Designing a minibinder for a DUF2383 domain-containing protein

A binder at this site has to cover nonpolar side chains while accommodating the charges and backbone groups beside them, which give up contact with water only at a cost. The target, a DUF2383 domain-containing protein from Nevskiaceae, presents a helical surface rich in leucine, an adjoining loop, and a more polar flank with both positive and negative charges.

Target sequence: MSTPDTISLLNRLIVAEKNGESALRAAAEEAHHDDLRDALMEYSRFFAASARELQDAVRALGGTPAALGTFGNTLHRTWMHLKAAALGRDERVILDEVESDESTAEALLADAVTWDTPPHIQALLKRQYEGARQRHQAVRRWRQQLDRAA

Starting binder sequence: LREALEEFLDAIEETIDEYEEVKDEPVDPDEIDALNEHYLNQAKRRLGDIDEDAIDDAEDYAEEHPDKIDSIIYILEAMADIVRKLLA

This is the structural model for those sequences.
């Protein structure tokens, strides 16, 4: 796989991971319970750190990391607020929306690990994919806890 | 609910204005392609059940103009139009 193809793949992931950061931050702003809000912020910081790792990898390959991918924060915040307002501020709705965003990022990472990238990029993508899977499972466990509490 | 819908519309319009300010700047075509994919996915997930045809038209535009920020703006304007119809 060529270096330009690797840079293109990483830039698509950077956009997806910055989206995940924004979505989780927006969800945390709507959360009612302190422990859920803290968890969502932690997951948001994981996405932010993951995006920085990919940006560094793009620079090391001689590419330019995606530069425009931060314009969506207000969109996520207002969308999440709209969903909460429309559906009674139910944290289950917030978590279903977050799980949808996490599934998108996880799917892109699942695809990315199948590409023939340089070994150190492959190792990075596999670590990020496993982290995304674990975070997705954690969101499902939070969702299940809310069902049992209801 | 109407207030939250208006806030969402304002956010879409603000995002459009941000891309309008940079639409003539040189941007890596791969980044534009990634952003088109991102905003199309958001539009389909959030608003696809309301007006699938408007989003399909935006997807067709982006496929015809894959290296231009105008495609991102077109997708965002399709989203804004859907929300304006809901507010009407």
């Amino acid at each position: 796989m060529s270096t330009p193809d690797t840079i293109s793949l990483l830039n698509r992931l950077i956009v997806a991971e910055k989206n995940g950061e924004s979505a989780l931050r927006a969800a945390a702003e709507e959360a009612h319970h302190d422990d859920l809000r803290d968890a969502l912020m932690e997951y948001s910081r994981f996405f932010a750190a993951s995006a920085r790792e990919l940006q560094d990898a793009v620079r090391a390959l001689g590419g330019t990391p995606a530069a425009l991918g931060t314009f969506g924060n207000t969109l996520h915040r207002t969308w999440m607020h709209l969903k909460a307002a429309a559906l009674g501020r139910d944290e289950r709705v917030i978590l279903d929306e977050v799980e949808s965003d996490e599934s998108t990022a996880e799917a892109l990472l699942a695809d990315a690990v199948t590409w023939d990238t340089p070994p150190h990029i492959q190792a990075l993508l596999k670590r990020q994919y496993e982290g995304a899977r674990q975070r997705h499972q954690a969101v499902r466990r939070w969702r299940q806890q809310l069902d049992r509490a209801a | 609910l109407r207030e939250a819908l208006e806030e969402f519309l304002d956010a879409i319009e603000e995002t459009i204005d941000e891309y309008e300010e940079v639409k003539d700047e040189p941007v890596d075509p791969d980044e534009i392609d990634a952003l088109n994919e991102h905003y199309l996915n958001q539009a389909k997930r959030r608003l696809g059940d309301i007006d699938e045809d408007a989003i399909d038209d935006a997807e067709d535009y982006a496929e015809e103009h894959p290296d231009k920020i105008d495609s991102i703006i077109y997708i965002l304007e399709a989203m804004a139009d859907i929300v304006r119809k809901l507010l009407a």

The 88-residue binder meets the target mainly through two helices. The first lies along target Leu75, Thr78, Trp79 and Leu82, while the second runs from target Leu68 and Arg12 toward Asp101. All structures and outcomes here are computed predictions, and none has been tested by experiment. Each step mutates the working design, the best binder so far, and is compared with it. Mutated residues always belong to the binder.

1. Isoleucine 12 to valine is paired with glutamate 37 to valine. Ile12, in the first helix, touches target Leu75, and Glu37, in the second, forms a salt bridge with target Arg12. Predicted binding is about the same, and neither mutation is kept. Val12 still reaches Leu75, but Val37 has no steady partner, and binder Gln42 loses its hydrogen bond to target His76. These polar links appear dispensable here.

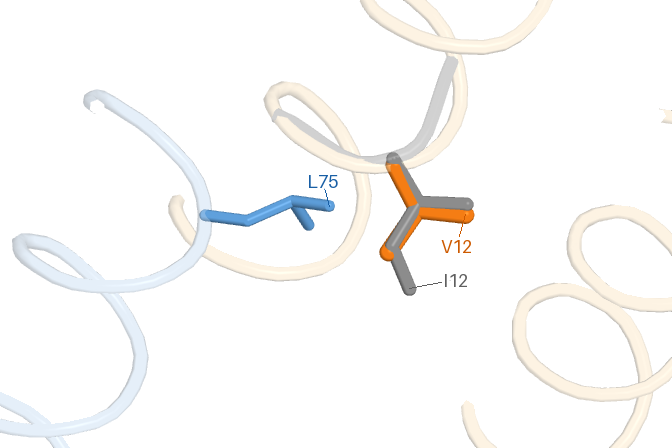
Isoleucine 12 to valine beside target Leu75, with the old side chain in gray, the new in orange and the target in blue. Dashes in these pictures mark polar contacts in a single prediction; the description keeps to bonds found in a majority of the models.

2. Arginine 45 to glutamine alters a second-helix residue that hydrogen-bonds to target Ser100 and pairs with target Asp101. The mutation is predicted to be harmless, with no gain, so arginine stays. Gln45 bonds to target Glu97 instead, and binder Ile69 gains contact with target Leu68. The new interactions may offset the lost ones.

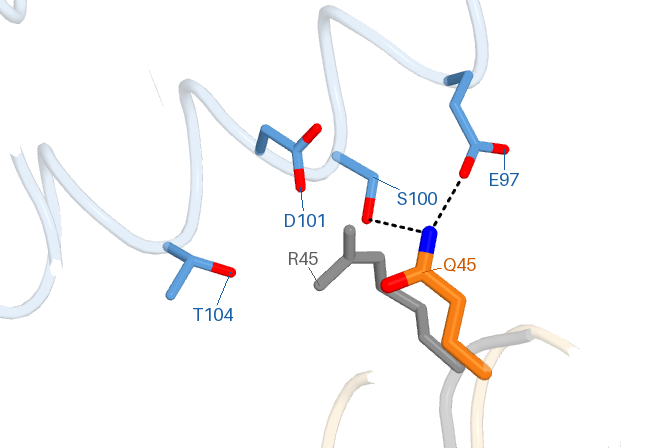
Arginine 45 to glutamine, with target Glu97, Ser100 and Asp101.

3. Arginine 46 to tryptophan replaces the next residue, which hydrogen-bonds to target His76 and lies against target Trp79. Predicted binding is stronger, and Trp46 enters the working design. It keeps the Trp79 contact and gives up the hydrogen bond. A broad, rigid ring probably suits this aromatic neighbor better than a flexible, charged chain does.

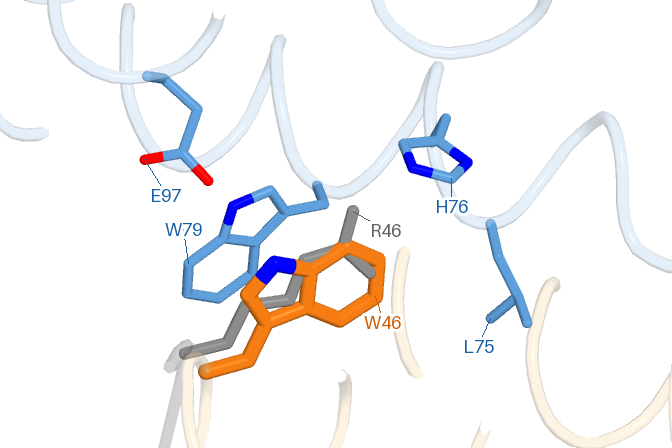
Arginine 46 to tryptophan among target Leu75, His76, Trp79 and Glu97.

4. Phenylalanine 8 to asparagine comes with glutamate 31 to aspartate. Phe8, in the first helix, sits among target Leu75, Thr78, Trp79 and Leu82; Glu31, in the second, hydrogen-bonds to the backbone of target Ala67 and Leu68. By the model, this variant is far less likely to bind, and it is dropped. Asn8 bonds to Thr78 but loses Leu75 and Trp79, while Asp31 stays beside the loop without the backbone bonds. Lost nonpolar cover, shorter reach or both could be responsible.

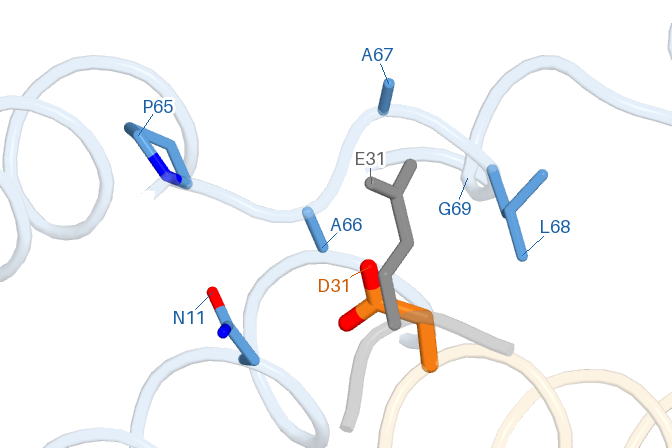
Glutamate 31 to aspartate beside target Ala66, Ala67 and Leu68.

5. Leucine 1 to tyrosine changes the binder's first residue, which touches target Ala86. The mutation is expected to hurt, and leucine remains. Tyr1 reaches target Leu82 as well as Ala86, while binder Thr15 loses target Gly72. The larger ring may shift the first helix, though the contacts give no firm explanation.

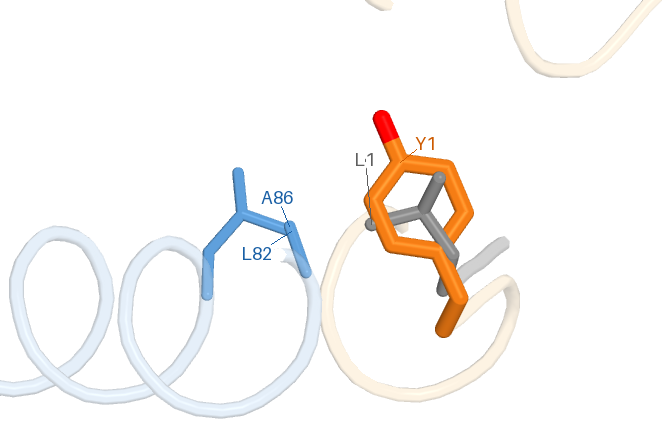
Leucine 1 to tyrosine near target Leu82 and Ala86.

6. Alanine 11 to threonine enlarges a first-helix residue that meets target Thr74, Leu75 and Thr78. Predicted binding hardly moves, and the working design stands. Thr11 loses Leu75 but keeps both threonines and hydrogen-bonds to Thr78, apparently an even trade of nonpolar contact for polar.

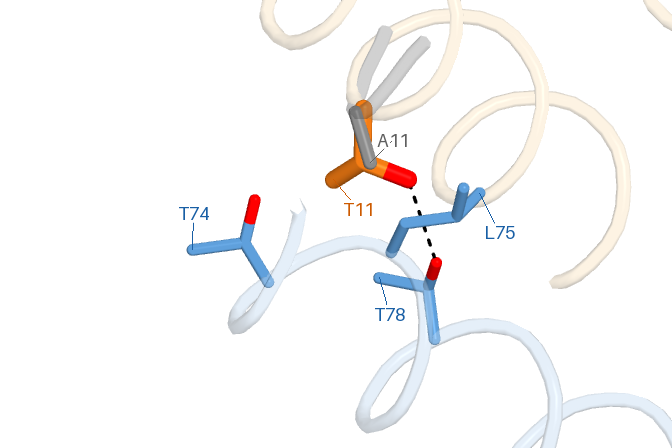
Alanine 11 to threonine, with target Thr74, Leu75 and Thr78.

7. Aspartate 30 to glycine removes a side chain that rests against target Ser8, early in the second helix. The predicted effect is neutral, and the mutation is not retained. The Gly30 backbone now hydrogen-bonds to Ser8, as does binder Asp28, which suggests that the serine can be satisfied in several ways.

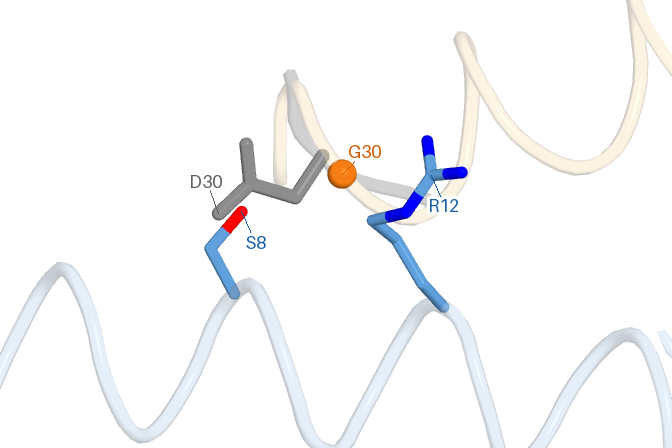
Aspartate 30 to glycine near target Ser8 and Arg12, with the old binder overlaid on the new pose.

8. Glutamate 7 to tyrosine affects a first-helix residue that only grazes target Thr78 and His81. Predicted binding is weaker, so glutamate stays. Tyr7 merely brushes Thr78, and binder Arg45 loses its salt bridge to target Asp101. The ring seems to find little to cover, but the cause is unclear, since step 2 loses the same bridge without penalty.

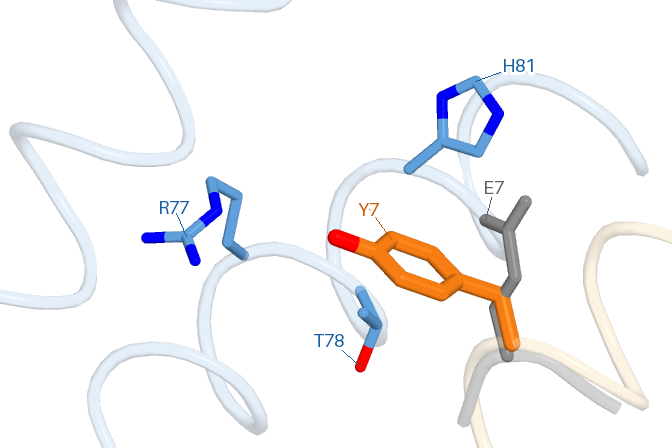
Glutamate 7 to tyrosine beside target Arg77, Thr78 and His81.

9. Leucine 1 to phenylalanine accompanies tyrosine 19 to glutamate. Leu1 touches target Ala86, and Tyr19, in the first helix, lies against target Leu68 and Phe71. The pair is predicted to be very harmful and is discarded. Phe1 adds target Leu82, Glu19 keeps only Phe71, and binder Thr15 and Glu18 lose their links to target Gly72. A charge beside nonpolar loop residues may be costly, and step 5 casts doubt on a ring at position 1, but the effects cannot be separated.

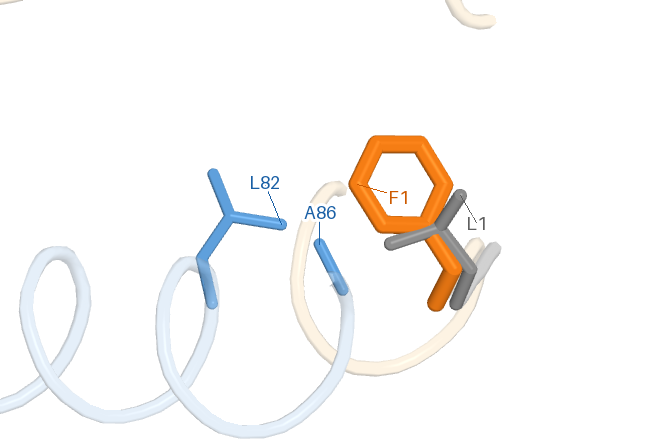
Leucine 1 to phenylalanine near target Leu82 and Ala86.

10. Alanine 11 to phenylalanine is combined with arginine 45 to methionine. Ala11 meets target Thr74, Leu75 and Thr78, and Arg45 by now forms salt bridges with target Glu97 and Asp101. Predicted binding is much weaker, and neither is kept. Phe11 touches the threonines but not Leu75, and Met45 scarcely reaches the acids. Contacts around target Phe71 and Gly72 also rearrange. The ring may crowd the helices, or methionine may leave the acids without the polar partner that even glutamine supplies.

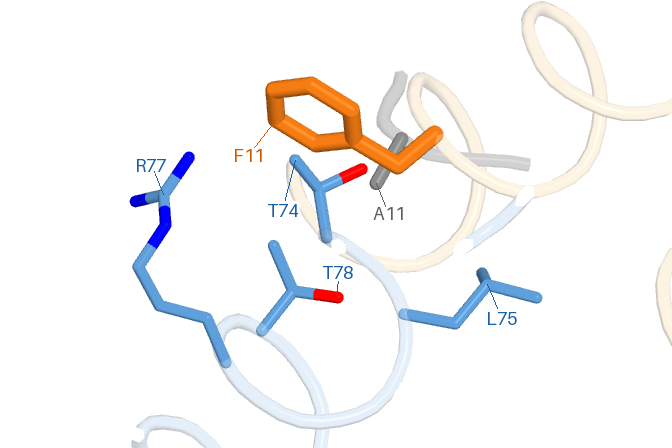
Alanine 11 to phenylalanine among target Thr74, Leu75, Arg77 and Thr78.

11. Tyrosine 39 to glutamine changes a second-helix residue in only glancing contact with target Phe71, Gly72 and Leu75. The variant is more likely to bind, by the model, and becomes the working design. Gln39 just brushes Leu75; elsewhere, binder Arg45 gains contact with target Ser100 and binder Tyr19 loses target Leu68. Removing a bulky, little-used ring may let the surfaces settle, although the contacts do not establish this.

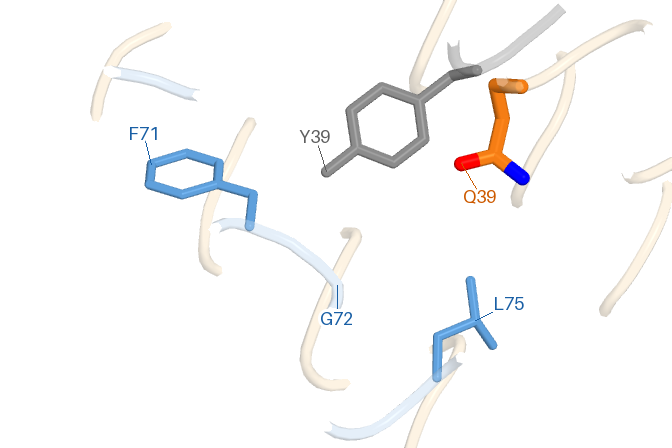
Tyrosine 39 to glutamine, with target Phe71, Gly72 and Leu75.

12. Alanine 34 to serine and tryptophan 46 to methionine both fall in the second helix. Ala34 touches target Arg12 and Val15, while Trp46 now spans target Leu75, His76 and Trp79. Together the mutations are expected to hurt, and they are set aside. Ser34 loses Val15, and Met46 retains only Trp79. Each gives up nonpolar contact, so either could account for the decline.

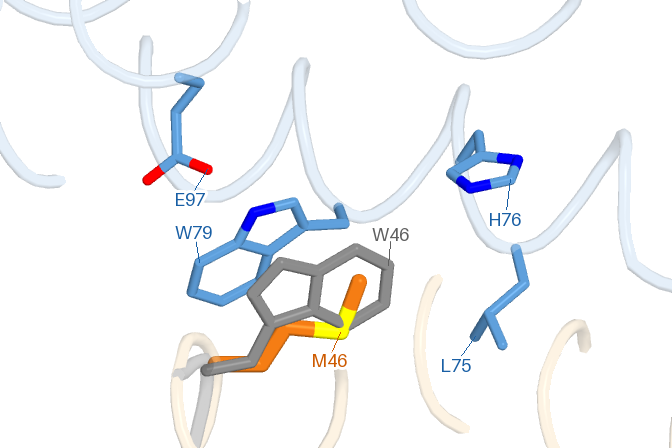
Tryptophan 46 to methionine among target Leu75, His76, Trp79 and Glu97.

13. Phenylalanine 8 to tyrosine adds a hydroxyl to the ring lying among target Leu75, Thr78, Trp79 and Leu82. This is predicted to be harmful, and phenylalanine stays. Tyr8 has the same neighbors, while binder Trp46 gains a hydrogen bond to target Glu97 and binder Thr15 loses target Gly72. The likely cost is placing a hydroxyl in a largely nonpolar patch that offers it no hydrogen bond.

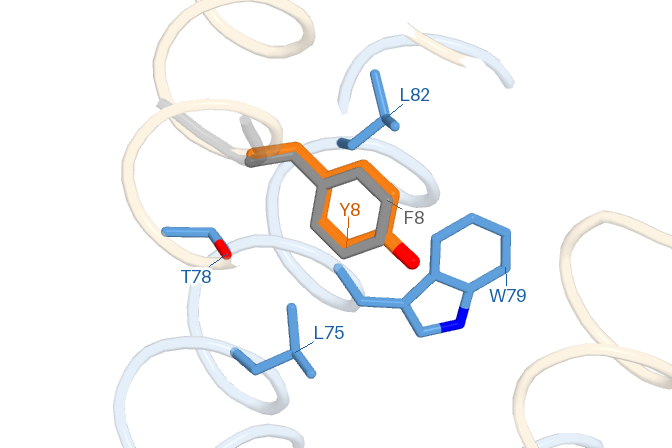
Phenylalanine 8 to tyrosine against target Leu75, Thr78, Trp79 and Leu82.

14. Valine 27 to isoleucine is made with glutamine 42 to leucine. Val27, in the loop between the helices, touches target Leu68, and Gln42, in the second helix, hydrogen-bonds to target His76. The pair is expected to help, and both join the working design. Ile27 keeps the Leu68 contact, Leu42 rests against His76, and binder Asp28 loses a hydrogen bond to target Asn11. Fuller nonpolar cover is a plausible reason, though neither mutation can be credited alone.

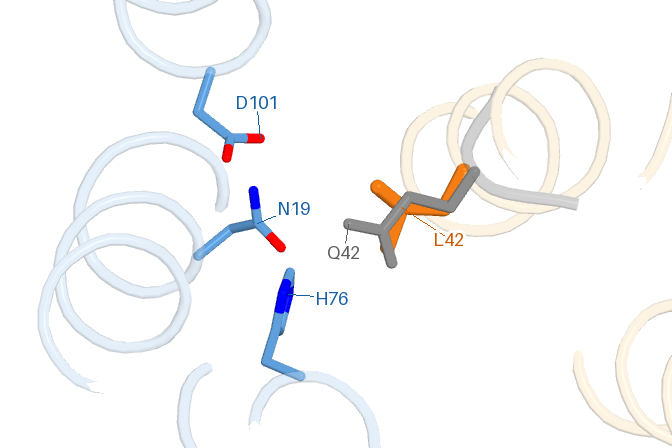
Glutamine 42 to leucine, with target Asn19, His76 and Asp101.

15. Glutamate 14 to serine and aspartate 30 to alanine remove two negative charges. Glu14, in the first helix, skims target Thr74, and Asp30 hydrogen-bonds to target Ser8. Predicted binding is essentially unchanged, and neither is adopted. Ser14 has no lasting contact, and Ala30 touches Ser8 without the bond. Binder Asp28 regains target Asn11, while binder Thr15 and Glu18 lose target Gly72. Both replaced acids seem peripheral.

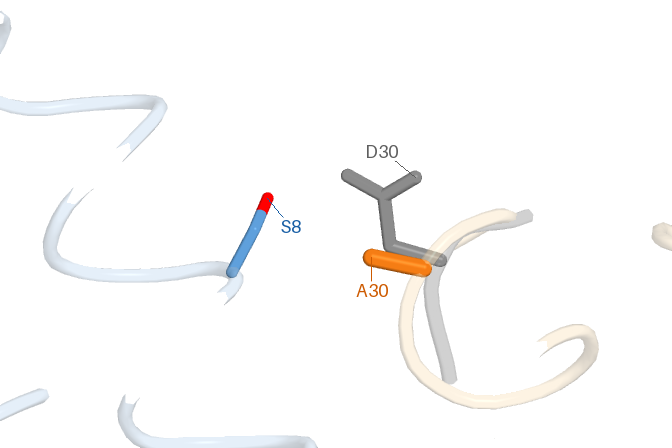
Aspartate 30 to alanine beside target Ser8.

16. Glutamate 7 to arginine is coupled with glutamate 31 to aspartate. Glu7 lightly touches target Thr78 and His81, and Glu31 bonds to the backbone of target Ala67 and Leu68. Predicted binding is far weaker, and the working design stands. Arg7 only grazes Thr78, Asp31 leaves the loop for a hydrogen bond to target Asn11, and binder Ala34 loses target Val15. As in step 4, aspartate seems too short for the backbone bonds, although a second mutation clouds both results.

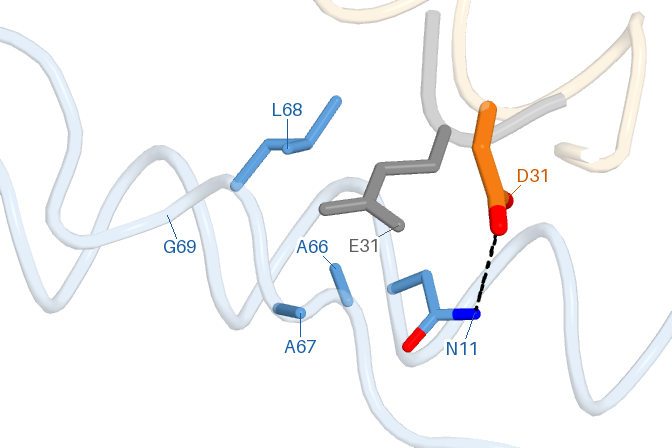
Glutamate 31 to aspartate, with target Asn11, Ala66, Ala67 and Leu68.

17. Glutamate 37 to aspartate shortens the second-helix acid that pairs with target Arg12. The model finds binding about equally likely, and glutamate remains. Asp37 preserves the salt bridge, perhaps because a flexible arginine can adjust to a shorter partner. Step 1 also suggests that little depends on this position.

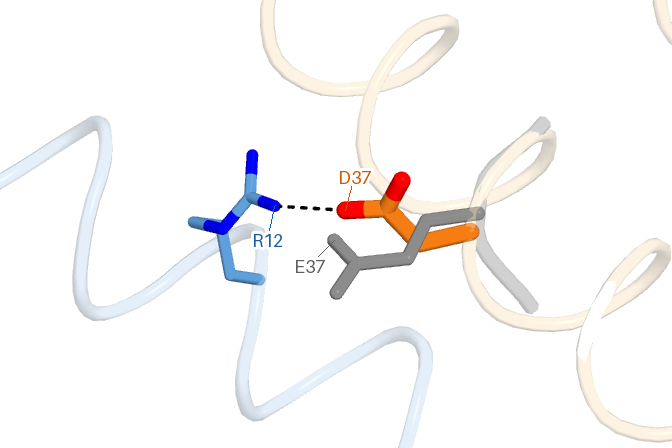
Glutamate 37 to aspartate beside target Arg12.

18. Glutamate 18 to glutamine neutralizes a first-helix residue that lies against target Phe71 and hydrogen-bonds to the backbone of target Gly72. It is expected neither to help nor to hurt, and is not carried forward. Gln18 keeps Phe71, but the bond disappears, as does the contact of binder Thr15 with Gly72. Those links to the glycine evidently add little in the model.

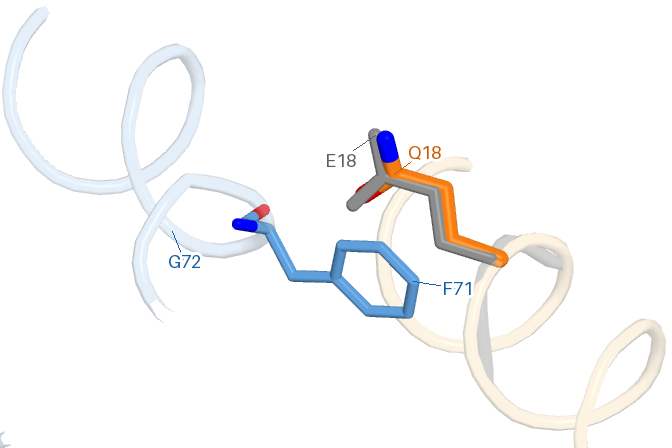
Glutamate 18 to glutamine near target Phe71 and Gly72.

19. Alanine 11 to glutamate puts a charge where a methyl group meets target Thr74, Leu75 and Thr78. The mutation is predicted to be harmless but no improvement, so alanine stays. Glu11 loses Leu75, touches both threonines and hydrogen-bonds to Thr74. As in step 6, a target hydroxyl seems to accommodate the polar replacement.

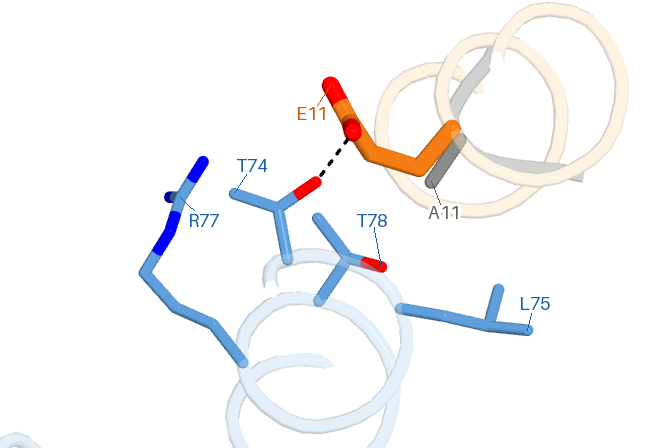
Alanine 11 to glutamate among target Thr74, Leu75, Arg77 and Thr78.

The best design overall is the one from step 14, carrying valine 27 to isoleucine, tyrosine 39 to glutamine, glutamine 42 to leucine and arginine 46 to tryptophan. By the model it is far more likely to bind than the starting binder, and its interface is predicted with confidence.

Final binder sequence: LREALEEFLDAIEETIDEYEEVKDEPIDPDEIDALNEHQLNLAKRWLGDIDEDAIDDAEDYAEEHPDKIDSIIYILEAMADIVRKLLA

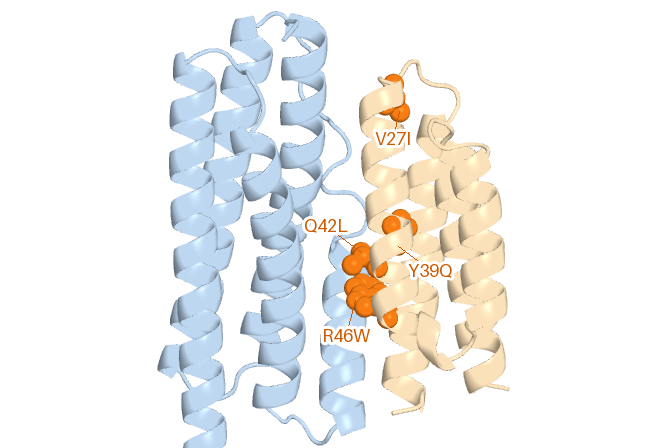
The final complex, with the target in pale blue, the binder in pale orange and the side chains that differ from the start as orange spheres.

The predictions favor a binder that covers the target's surface from Leu75 to Leu82 with nonpolar side chains: phenylalanine at binder position 8 and tryptophan at 46. Leucine at 42, against target His76, and isoleucine at 27, against target Leu68, are favored as a pair, and glutamine is preferred to tyrosine at 39. On the less direct evidence of combined mutations, the target loop appears to want glutamate at binder position 31, long enough to reach its backbone, and tyrosine at 19 beside target Phe71.

The polar edges are more forgiving. Binder positions 14, 18, 30 and 37 accept the substitutions tried, position 11 takes alanine, threonine or glutamate, and position 45 takes arginine or, in the starting design, glutamine facing the target's acids. The predictions argue against tyrosine at binder positions 1, 7 and 8. With less certainty about each individual cause, they also disfavor phenylalanine at 1 or 11, arginine at 7, asparagine at 8, glutamate at 19, aspartate at 31, serine at 34 and methionine at 45 or 46.